The target was the Corynebacterium UPF0102 protein ckrop_1174: MGTDGSTQTQLCLDDDYASAFVGSCSTRLLGRWGEDRAAEWLVRQGFVIVDRNWRFRGGELDIVATLNTDARNSPAVCAVVEVKTRRTQFFGGGVEAITRKKQQTLRRGMSQWLAAHPDVHPQFIRIDLIDIAVHPPSEAMPWRCSLEHFEEVA

The starting binder was a nanobody of 118 residues: QVQLVESGGGLVQPGGSLRLSCAASGFTFSDSHMTWVRQAPGKGPEWIAVIFASGESDRTDSTKGRFTISRDNAKNTLYLQMTSLKPEDTALYYCAKLGSFFDPKTYRGPGTQVTVSS

Modelled complex:
Amino acid sequence: MGTDGSTQTQLCLDDDYASAFVGSCSTRLLGRWGEDRAAEWLVRQGFVIVDRNWRFRGGELDIVATLNTDARNSPAVCAVVEVKTRRTQFFGGGVEAITRKKQQTLRRGMSQWLAAHPDVHPQFIRIDLIDIAVHPPSEAMPWRCSLEHFEEVA
Amino acid sequence: QVQLVESGGGLVQPGGSLRLSCAASGFTFSDSHMTWVRQAPGKGPEWIAVIFASGESDRTDSTKGRFTISRDNAKNTLYLQMTSLKPEDTALYYCAKLGSFFDPKTYRGPGTQVTVSS
């Protein structure tokens, strides 16, 4: 596994066929693909995915995940993970993707989620961002995908 | 080891139909995202359709309404139903297993030829 698992990692798209898909599929499908990559990343980091695409009044929670379950479903961390997936040559844009208004919406959603799941008793609740960028090829680099996991952005 | 084998191609008249099949082995098919990609001589690969492990699917605009992707997890088989075929659909059609975070390599078969004669 990579030494950068807490902040950033890269996936090399080493086949023209995978590159054709992520380079040209619809924005909706790209987002779905990216959420799957984010969920896989979180599992690799030791998280358990407890919910996905959970709808509430005012929004949707992309991923709800827990970490370090010490006793009887009392996880140390419960994270709401917002996932942003995009085709771009830009780097570093993901930090500004969660506005104060969006953070408030996510906190409200997390409160509603916990009320709907009374058997989950986390010690710490946080909001994370996973930013997935698909980068077009250049002379020096093939198509590539980068994933940045920003912990505790709120 | 991952193995994908396409079949069902052939020569067909414009307006005709074909059903391509892809037999999969060497991996847990039901957990995989699968795709069809075609490549005409002298051109780069063109993504045609994808079906996720969840069953959610989509297809490229140029084949929308004419091509339908499906899967049968009990038979480890991926399908592409093609209708209203046009000469520009002539290509080598490949079945591919999309990579995951745990195995980022994309695997594909040798392809099956579809020729639409005008």

The site was largely helical. It ran from a hydrophobic patch around target Tyr17 and Phe21, past Arg28, Leu29 and Arg32, to Glu40, Trp41 and Arg44 beside a strand carrying Thr9 and Leu11. The binder's framework covered the Tyr17 end, CDR2 the middle and the tip of CDR3 the Trp41 end. All structures and outcomes here were predicted rather than measured, and real binding may differ.

The first mutant, T106W, replaced a CDR3 threonine that rested against target Asp15. Its predicted effect on binding was unfavorable, and the starting design remained the incumbent. The mutant could not be placed reliably on the target, so no contacts were available to explain the loss.

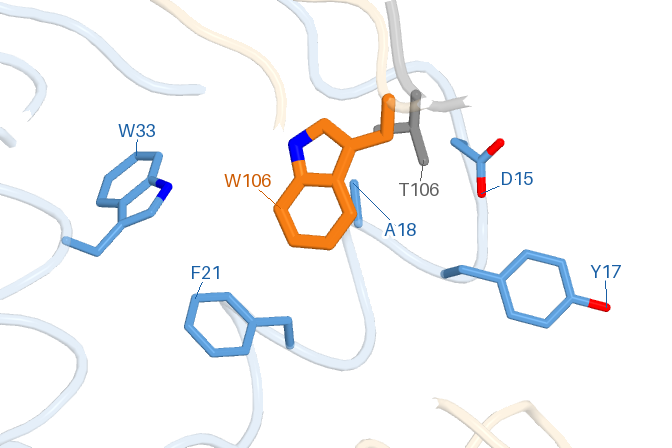
T106W is shown near target Asp15, Tyr17, Ala18 and Phe21, with the old side chain in gray, the new one in orange and target residues in blue. These views use one predicted model apiece and draw its polar contacts as dashes; the text goes by what most predictions agree on, which may be fewer bonds.

F101L changed a CDR3 phenylalanine that touched target Thr9, Leu11, Glu40, Trp41 and Arg44, with backbone hydrogen bonds to Glu40 and Arg44. All told, the mutant was predicted to bind more strongly, and it became the incumbent. Leu101 kept the bond to Glu40 and lay against Glu40 and Trp41, while binder Phe102 traded its contact with target Glu40 for one with Trp41. The smaller side chain may have let its neighbor settle against the indole ring.

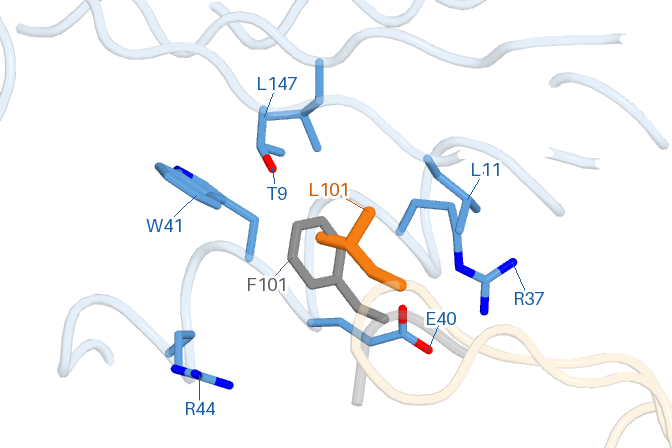
F101L is shown among target Thr9, Leu11, Glu40, Trp41 and Arg44.

S57E put an acid in place of a CDR2 serine that only grazed target Arg28. Computed binding was essentially unaltered, and the mutation was not kept. Glu57 was just as peripheral and formed no salt bridge, which probably left the added charge with little to contribute.

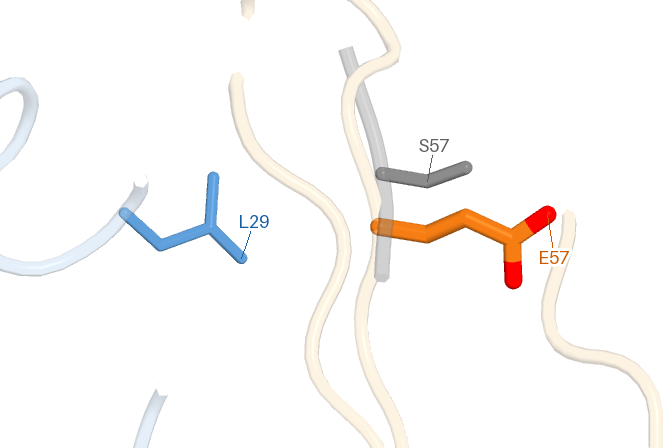
S57E is shown beside target Leu29.

H33D/L101F replaced the CDR1 histidine that hydrogen-bonded to target Asp36, and restored phenylalanine where binder Leu101 met target Glu40 and Trp41. The mutant was expected to bind about as tightly as the incumbent, which stayed. Asp33 formed a salt bridge with target Arg37 but sat close to the like charge of Asp36. Phe101 reached target Thr9, Leu11, Arg37 and Leu147, while binder Phe102 moved from target Trp41 back to Glu40. Gains and losses may have cancelled.

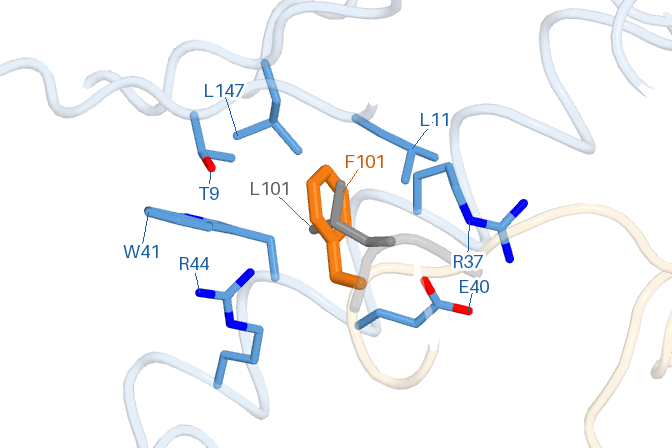
The L101F mutation of the pair is shown among target Thr9, Leu11, Arg37, Glu40 and Leu147.

F102L removed the CDR3 ring that lay against target Trp41 and Arg44. For predicted binding it was strongly detrimental, and Phe102 was retained. No dependable model of the complex emerged. A flat ring can cover an indole and an arginine side chain more broadly than a branched leucine can, which plausibly mattered here.

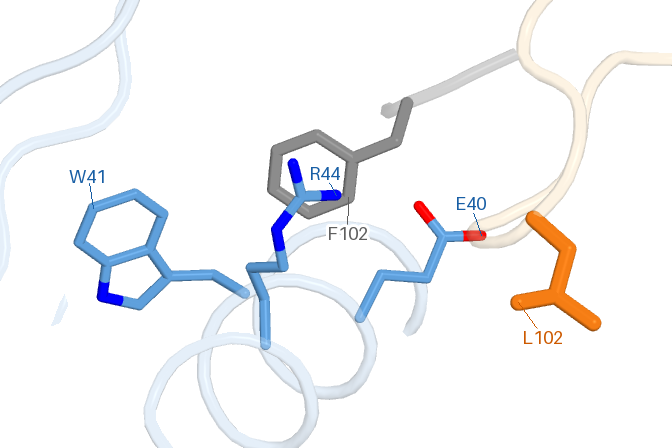
F102L is overlaid on the incumbent's pose, beside target Glu40, Trp41 and Arg44.

G99E/L101N made CDR3 more polar. Gly99 had brushed target Arg37, and Leu101 had leaned on target Glu40 and Trp41. Following these mutations, predicted binding was sharply reduced, and neither was kept. The binder's position became uncertain. Lost hydrophobic surface, lost glycine flexibility or an acid near target Asp36 and Glu40 could each have contributed.

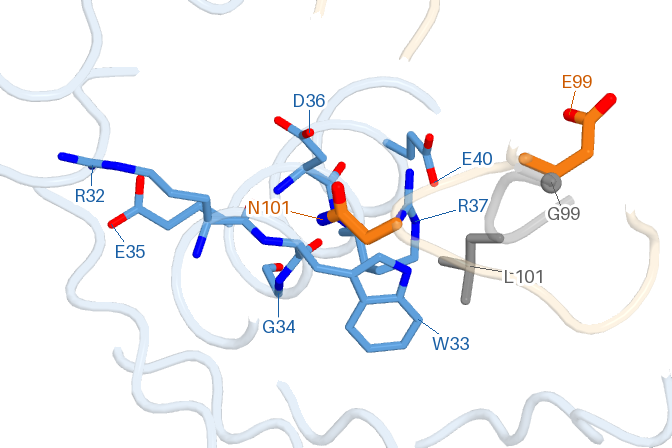
G99E/L101N is overlaid on the incumbent's pose, near target Trp33, Asp36, Arg37 and Glu40.

S100G/F102M altered a serine in glancing contact with target Leu11, Arg37 and Glu40, along with the phenylalanine on target Trp41 and Arg44. The predicted effect was highly unfavorable, and the incumbent stood. With no trustworthy arrangement to inspect, the cause was unclear, although loss of the ring at binder position 102 echoed F102L.

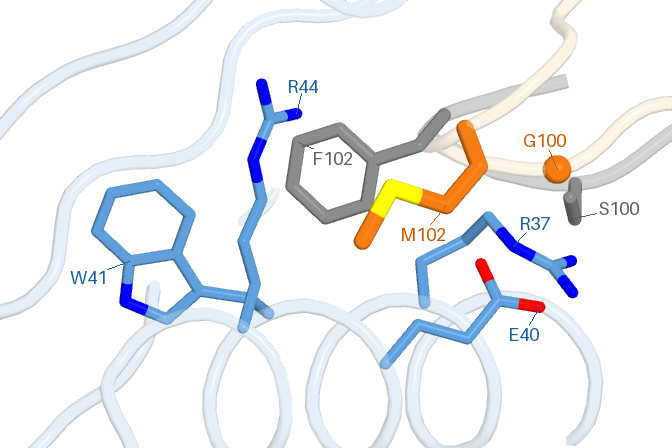
S100G/F102M is shown with target Arg37, Glu40, Trp41 and Arg44.

S100V/F102H changed the same loosely engaged serine and the same ring on target Trp41 and Arg44. Overall, this mutant was predicted to bind far more weakly and was dropped. It too lacked a well-defined pose. Histidine is aromatic but smaller and more polar than phenylalanine, so it may have been a poor substitute, though the branched valine could also have disturbed the loop.

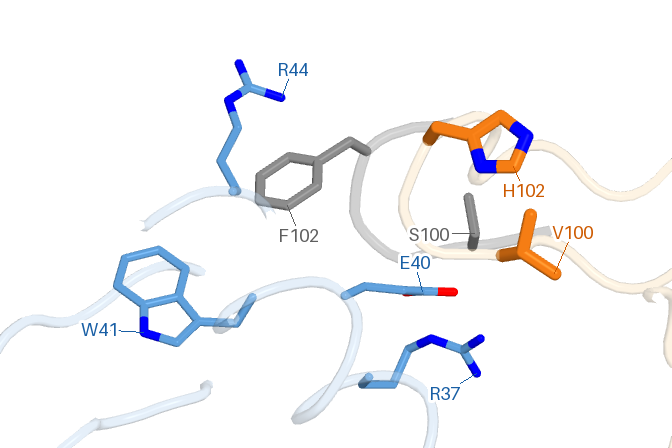
S100V/F102H is overlaid on the incumbent's pose, with target Arg37, Glu40, Trp41 and Arg44.

L101Y/P104W introduced large aromatics where binder Leu101 met target Glu40 and Trp41 and binder Pro104 met target Leu11. The computation gave much weaker binding, so the incumbent was unchanged. The new contacts could not be established. Crowding, or loss of the proline's restraint on CDR3, would be a reasonable explanation.

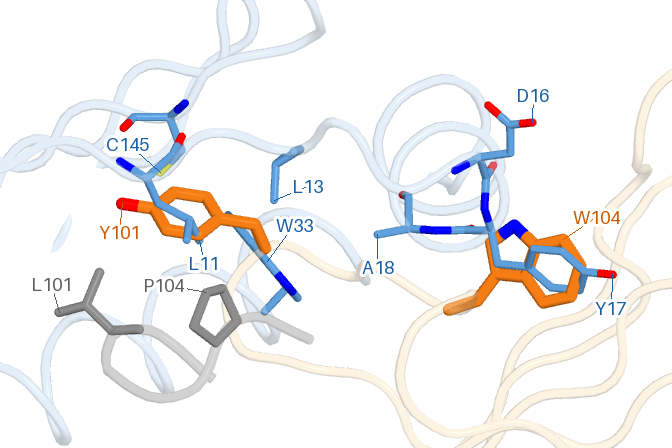
L101Y/P104W is overlaid on the incumbent's pose, near target Leu11, Leu13, Tyr17 and Trp33.

E56Y/T106W replaced the CDR2 glutamate that formed salt bridges with target Arg28 and Arg32, together with the threonine on target Asp15. Taken as a pair, the mutations were expected to give tighter binding than the incumbent, and both were carried forward with F101L. Tyr56 lay along target Leu29 and Arg32, and Trp106 covered target Tyr17, Ala18 and Phe21. Binder Trp47 gained contact with target Leu29, while binder Phe52 lost target Phe21. Burying nonpolar surface apparently outweighed the salt bridges, which often contribute little when exposed to water. Since T106W alone had hurt the starting design, any benefit from the tryptophan seemed to depend on Tyr56, Leu101 or both.

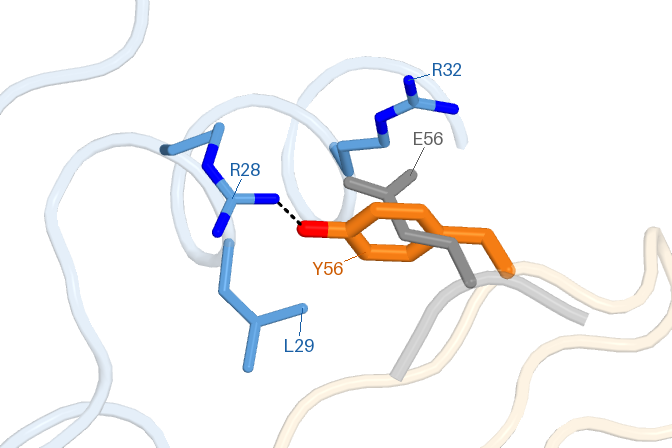
The E56Y mutation of the pair is shown with target Arg28, Leu29 and Arg32.

F102Y added a hydroxyl to the ring on target Trp41 and Arg44. For modelled binding it was detrimental, and it was not adopted. Tyr102 touched target Glu40 and Arg44 but no longer Trp41, and binder Leu101 lost a contact it had with target Thr9 in this incumbent. The hydroxyl found no hydrogen bond on the target, so it may have shed water without compensation.

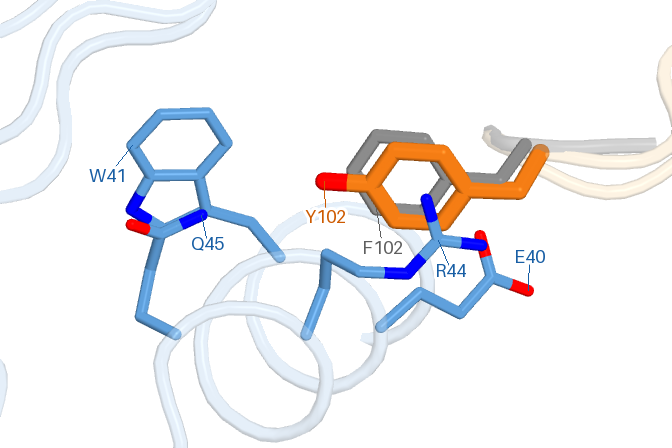
F102Y is shown with target Glu40, Trp41, Arg44 and Gln45.

A53S/F102Y combined that change beside target Trp41 and Arg44 with one at a CDR2 alanine that had no consistent target contact. After these mutations, predicted binding was reduced, and the incumbent stayed. Ser53 did not engage the target either, and Tyr102 again sat against target Glu40 and Arg44. The tyrosine was the likely cause, given its effect alone.

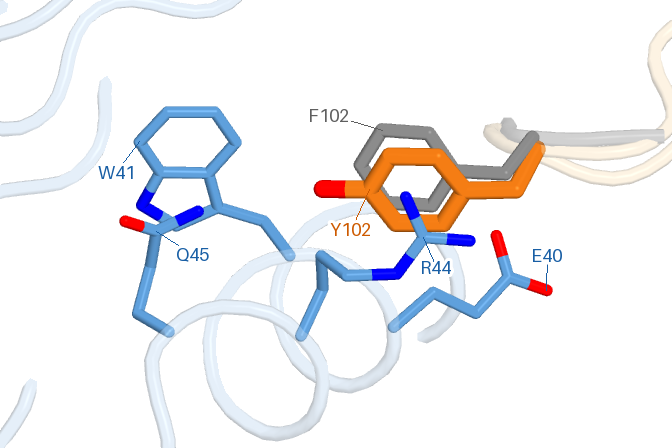
The F102Y mutation of the pair is shown beside target Glu40, Trp41, Arg44 and Gln45.

S100G/F102Y paired the same ring substitution with removal of the serine side chain that skimmed target Leu11, Arg37 and Glu40. The prediction for binding was unfavorable, and neither mutation was retained. Gly100 remained marginal, while Tyr102 touched target Trp41 as well as Glu40 and Arg44. Losing Trp41 therefore could not account for every tyrosine mutant, and a cost from the hydroxyl itself fitted them better.

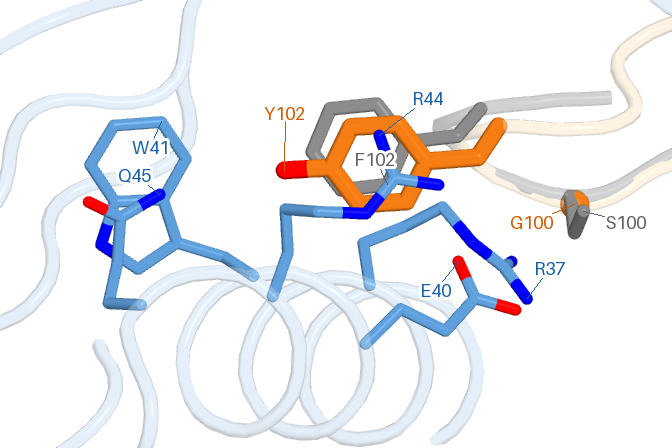
S100G/F102Y is shown with target Arg37, Glu40, Trp41 and Arg44.

H33M/L98P replaced the histidine hydrogen-bonded to target Asp36 and a CDR3 leucine that scarcely reached target Trp33. All told, the mutant was predicted to bind more strongly, and it became the incumbent. Binder Met33 settled against target Phe21 and Trp33, and Pro98 against target Arg37. Binder Leu101 gained target Leu147 and lost Thr9. Methionine probably extended the hydrophobic interface, and proline may have steadied the loop, but neither was tried alone.

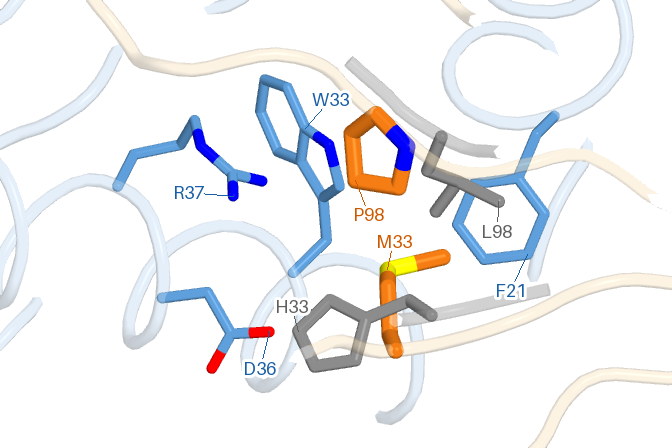
H33M/L98P is shown with target Phe21, Trp33, Asp36 and Arg37.

Y56E/L101F restored two starting residues. Tyr56 had been lying across target Arg28, Leu29 and Arg32, and Leu101 among target Leu11, Arg37, Trp41 and Leu147. Computed binding was weaker, and the reversions were discarded. Glu56 recovered its salt bridges and binder Asp58 gained one with target Arg28, while Phe101 exchanged target Arg37 for Thr9. Binder Val37 and Pro45, however, lost target Tyr17. The extra charge pairing apparently did not repay the lost packing.

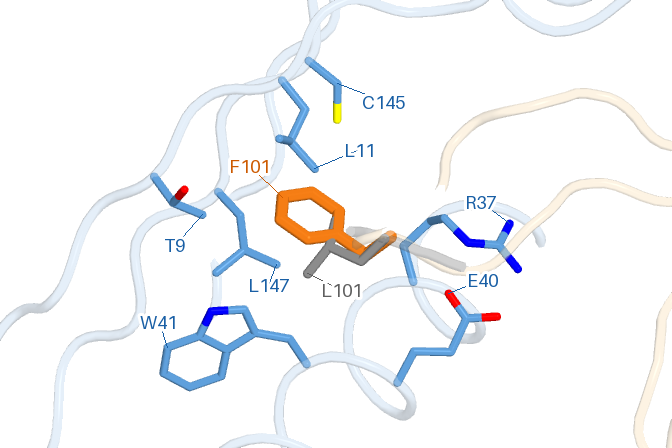
The L101F mutation of the pair is shown among target Thr9, Leu11, Trp41 and Leu147.

F52Y/G99L changed the CDR2 ring on target Leu29 and Arg32 and the glycine at the fringe of target Arg37 and Glu40. This mutant was expected to bind far less tightly than the incumbent and was set aside. Tyr52 kept its packing and added a hydrogen bond to the backbone of Leu29, and binder Tyr56 gained one to target Arg28. Leu99 only brushed target Leu11, Leu13, Ala18 and Arg37. These contacts did not explain the loss. As with G99E/L101N, the loop may have needed a conformation that glycine adopts most easily.

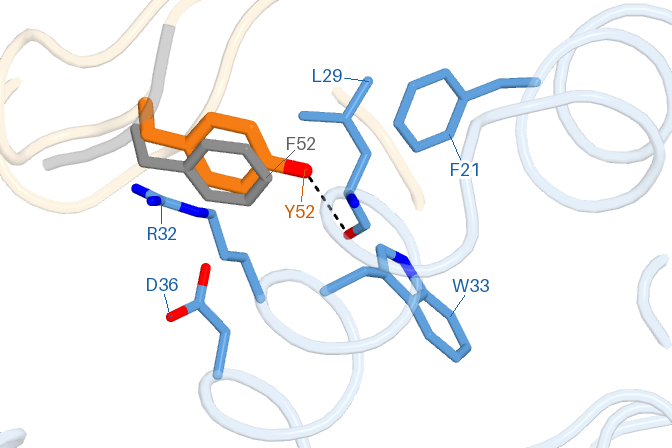
The F52Y mutation of the pair is shown with target Phe21, Leu29, Arg32 and Trp33.

Y56R/F102W replaced the tyrosine across target Arg28, Leu29 and Arg32 and enlarged the ring on target Trp41 and Arg44. Following these mutations, predicted binding was greatly reduced, and the incumbent remained. Arg56 sat near the like charge of target Arg32. Trp102 kept the old contacts and hydrogen-bonded to the backbone of target Glu40. In the framework, Pro45 and Tyr94 lost target Tyr17 as binder Thr35 and Ala96 picked it up. Repulsion, added bulk or both may have shifted the binder.

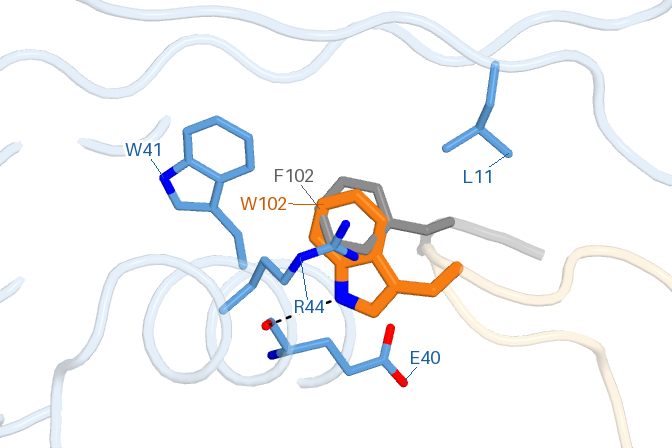
The F102W mutation of the pair is shown with target Leu11, Glu40, Trp41 and Arg44.

The best design overall carried H33M/E56Y/L98P/F101L/T106W: QVQLVESGGGLVQPGGSLRLSCAASGFTFSDSMMTWVRQAPGKGPEWIAVIFASGYSDRTDSTKGRFTISRDNAKNTLYLQMTSLKPEDTALYYCAKPGSLFDPKWYRGPGTQVTVSS

It was predicted to bind far better than the starting design, with moderate confidence in the modelled interface.

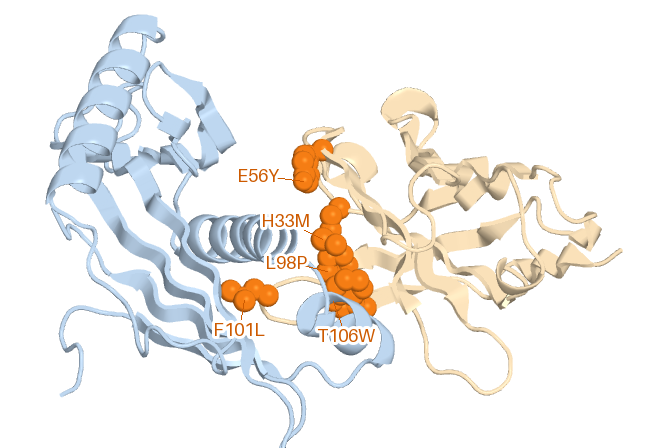
The whole final complex is shown with the target in pale blue, the binder in pale orange and the side chains that differ from the start as orange spheres.

The predictions favored broad hydrophobic coverage of this site despite its many charges. Target Tyr17 was held by binder Val37, Pro45, Tyr94 and Arg108, and target Phe21 by binder Trp47 and Val50, none of which was mutated. Binder Met33 and Trp106 extended that cover, the methionine arriving with Pro98 and the tryptophan favored only alongside Tyr56 and Leu101. Over target Leu29 and Arg32, the preferred residues were the uncharged aromatics Phe52 and Tyr56. At target Glu40, Trp41 and Arg44, the predictions favored a compact leucine at binder position 101, with its backbone hydrogen bond to Glu40, and a plain phenyl ring at 102, where every mutant with a replacement fared worse. They argued against trading packing for salt bridges and, on the weaker evidence of paired mutations, against a positive charge at binder position 56, a polar side chain at 101, or replacing Gly99 or Pro104.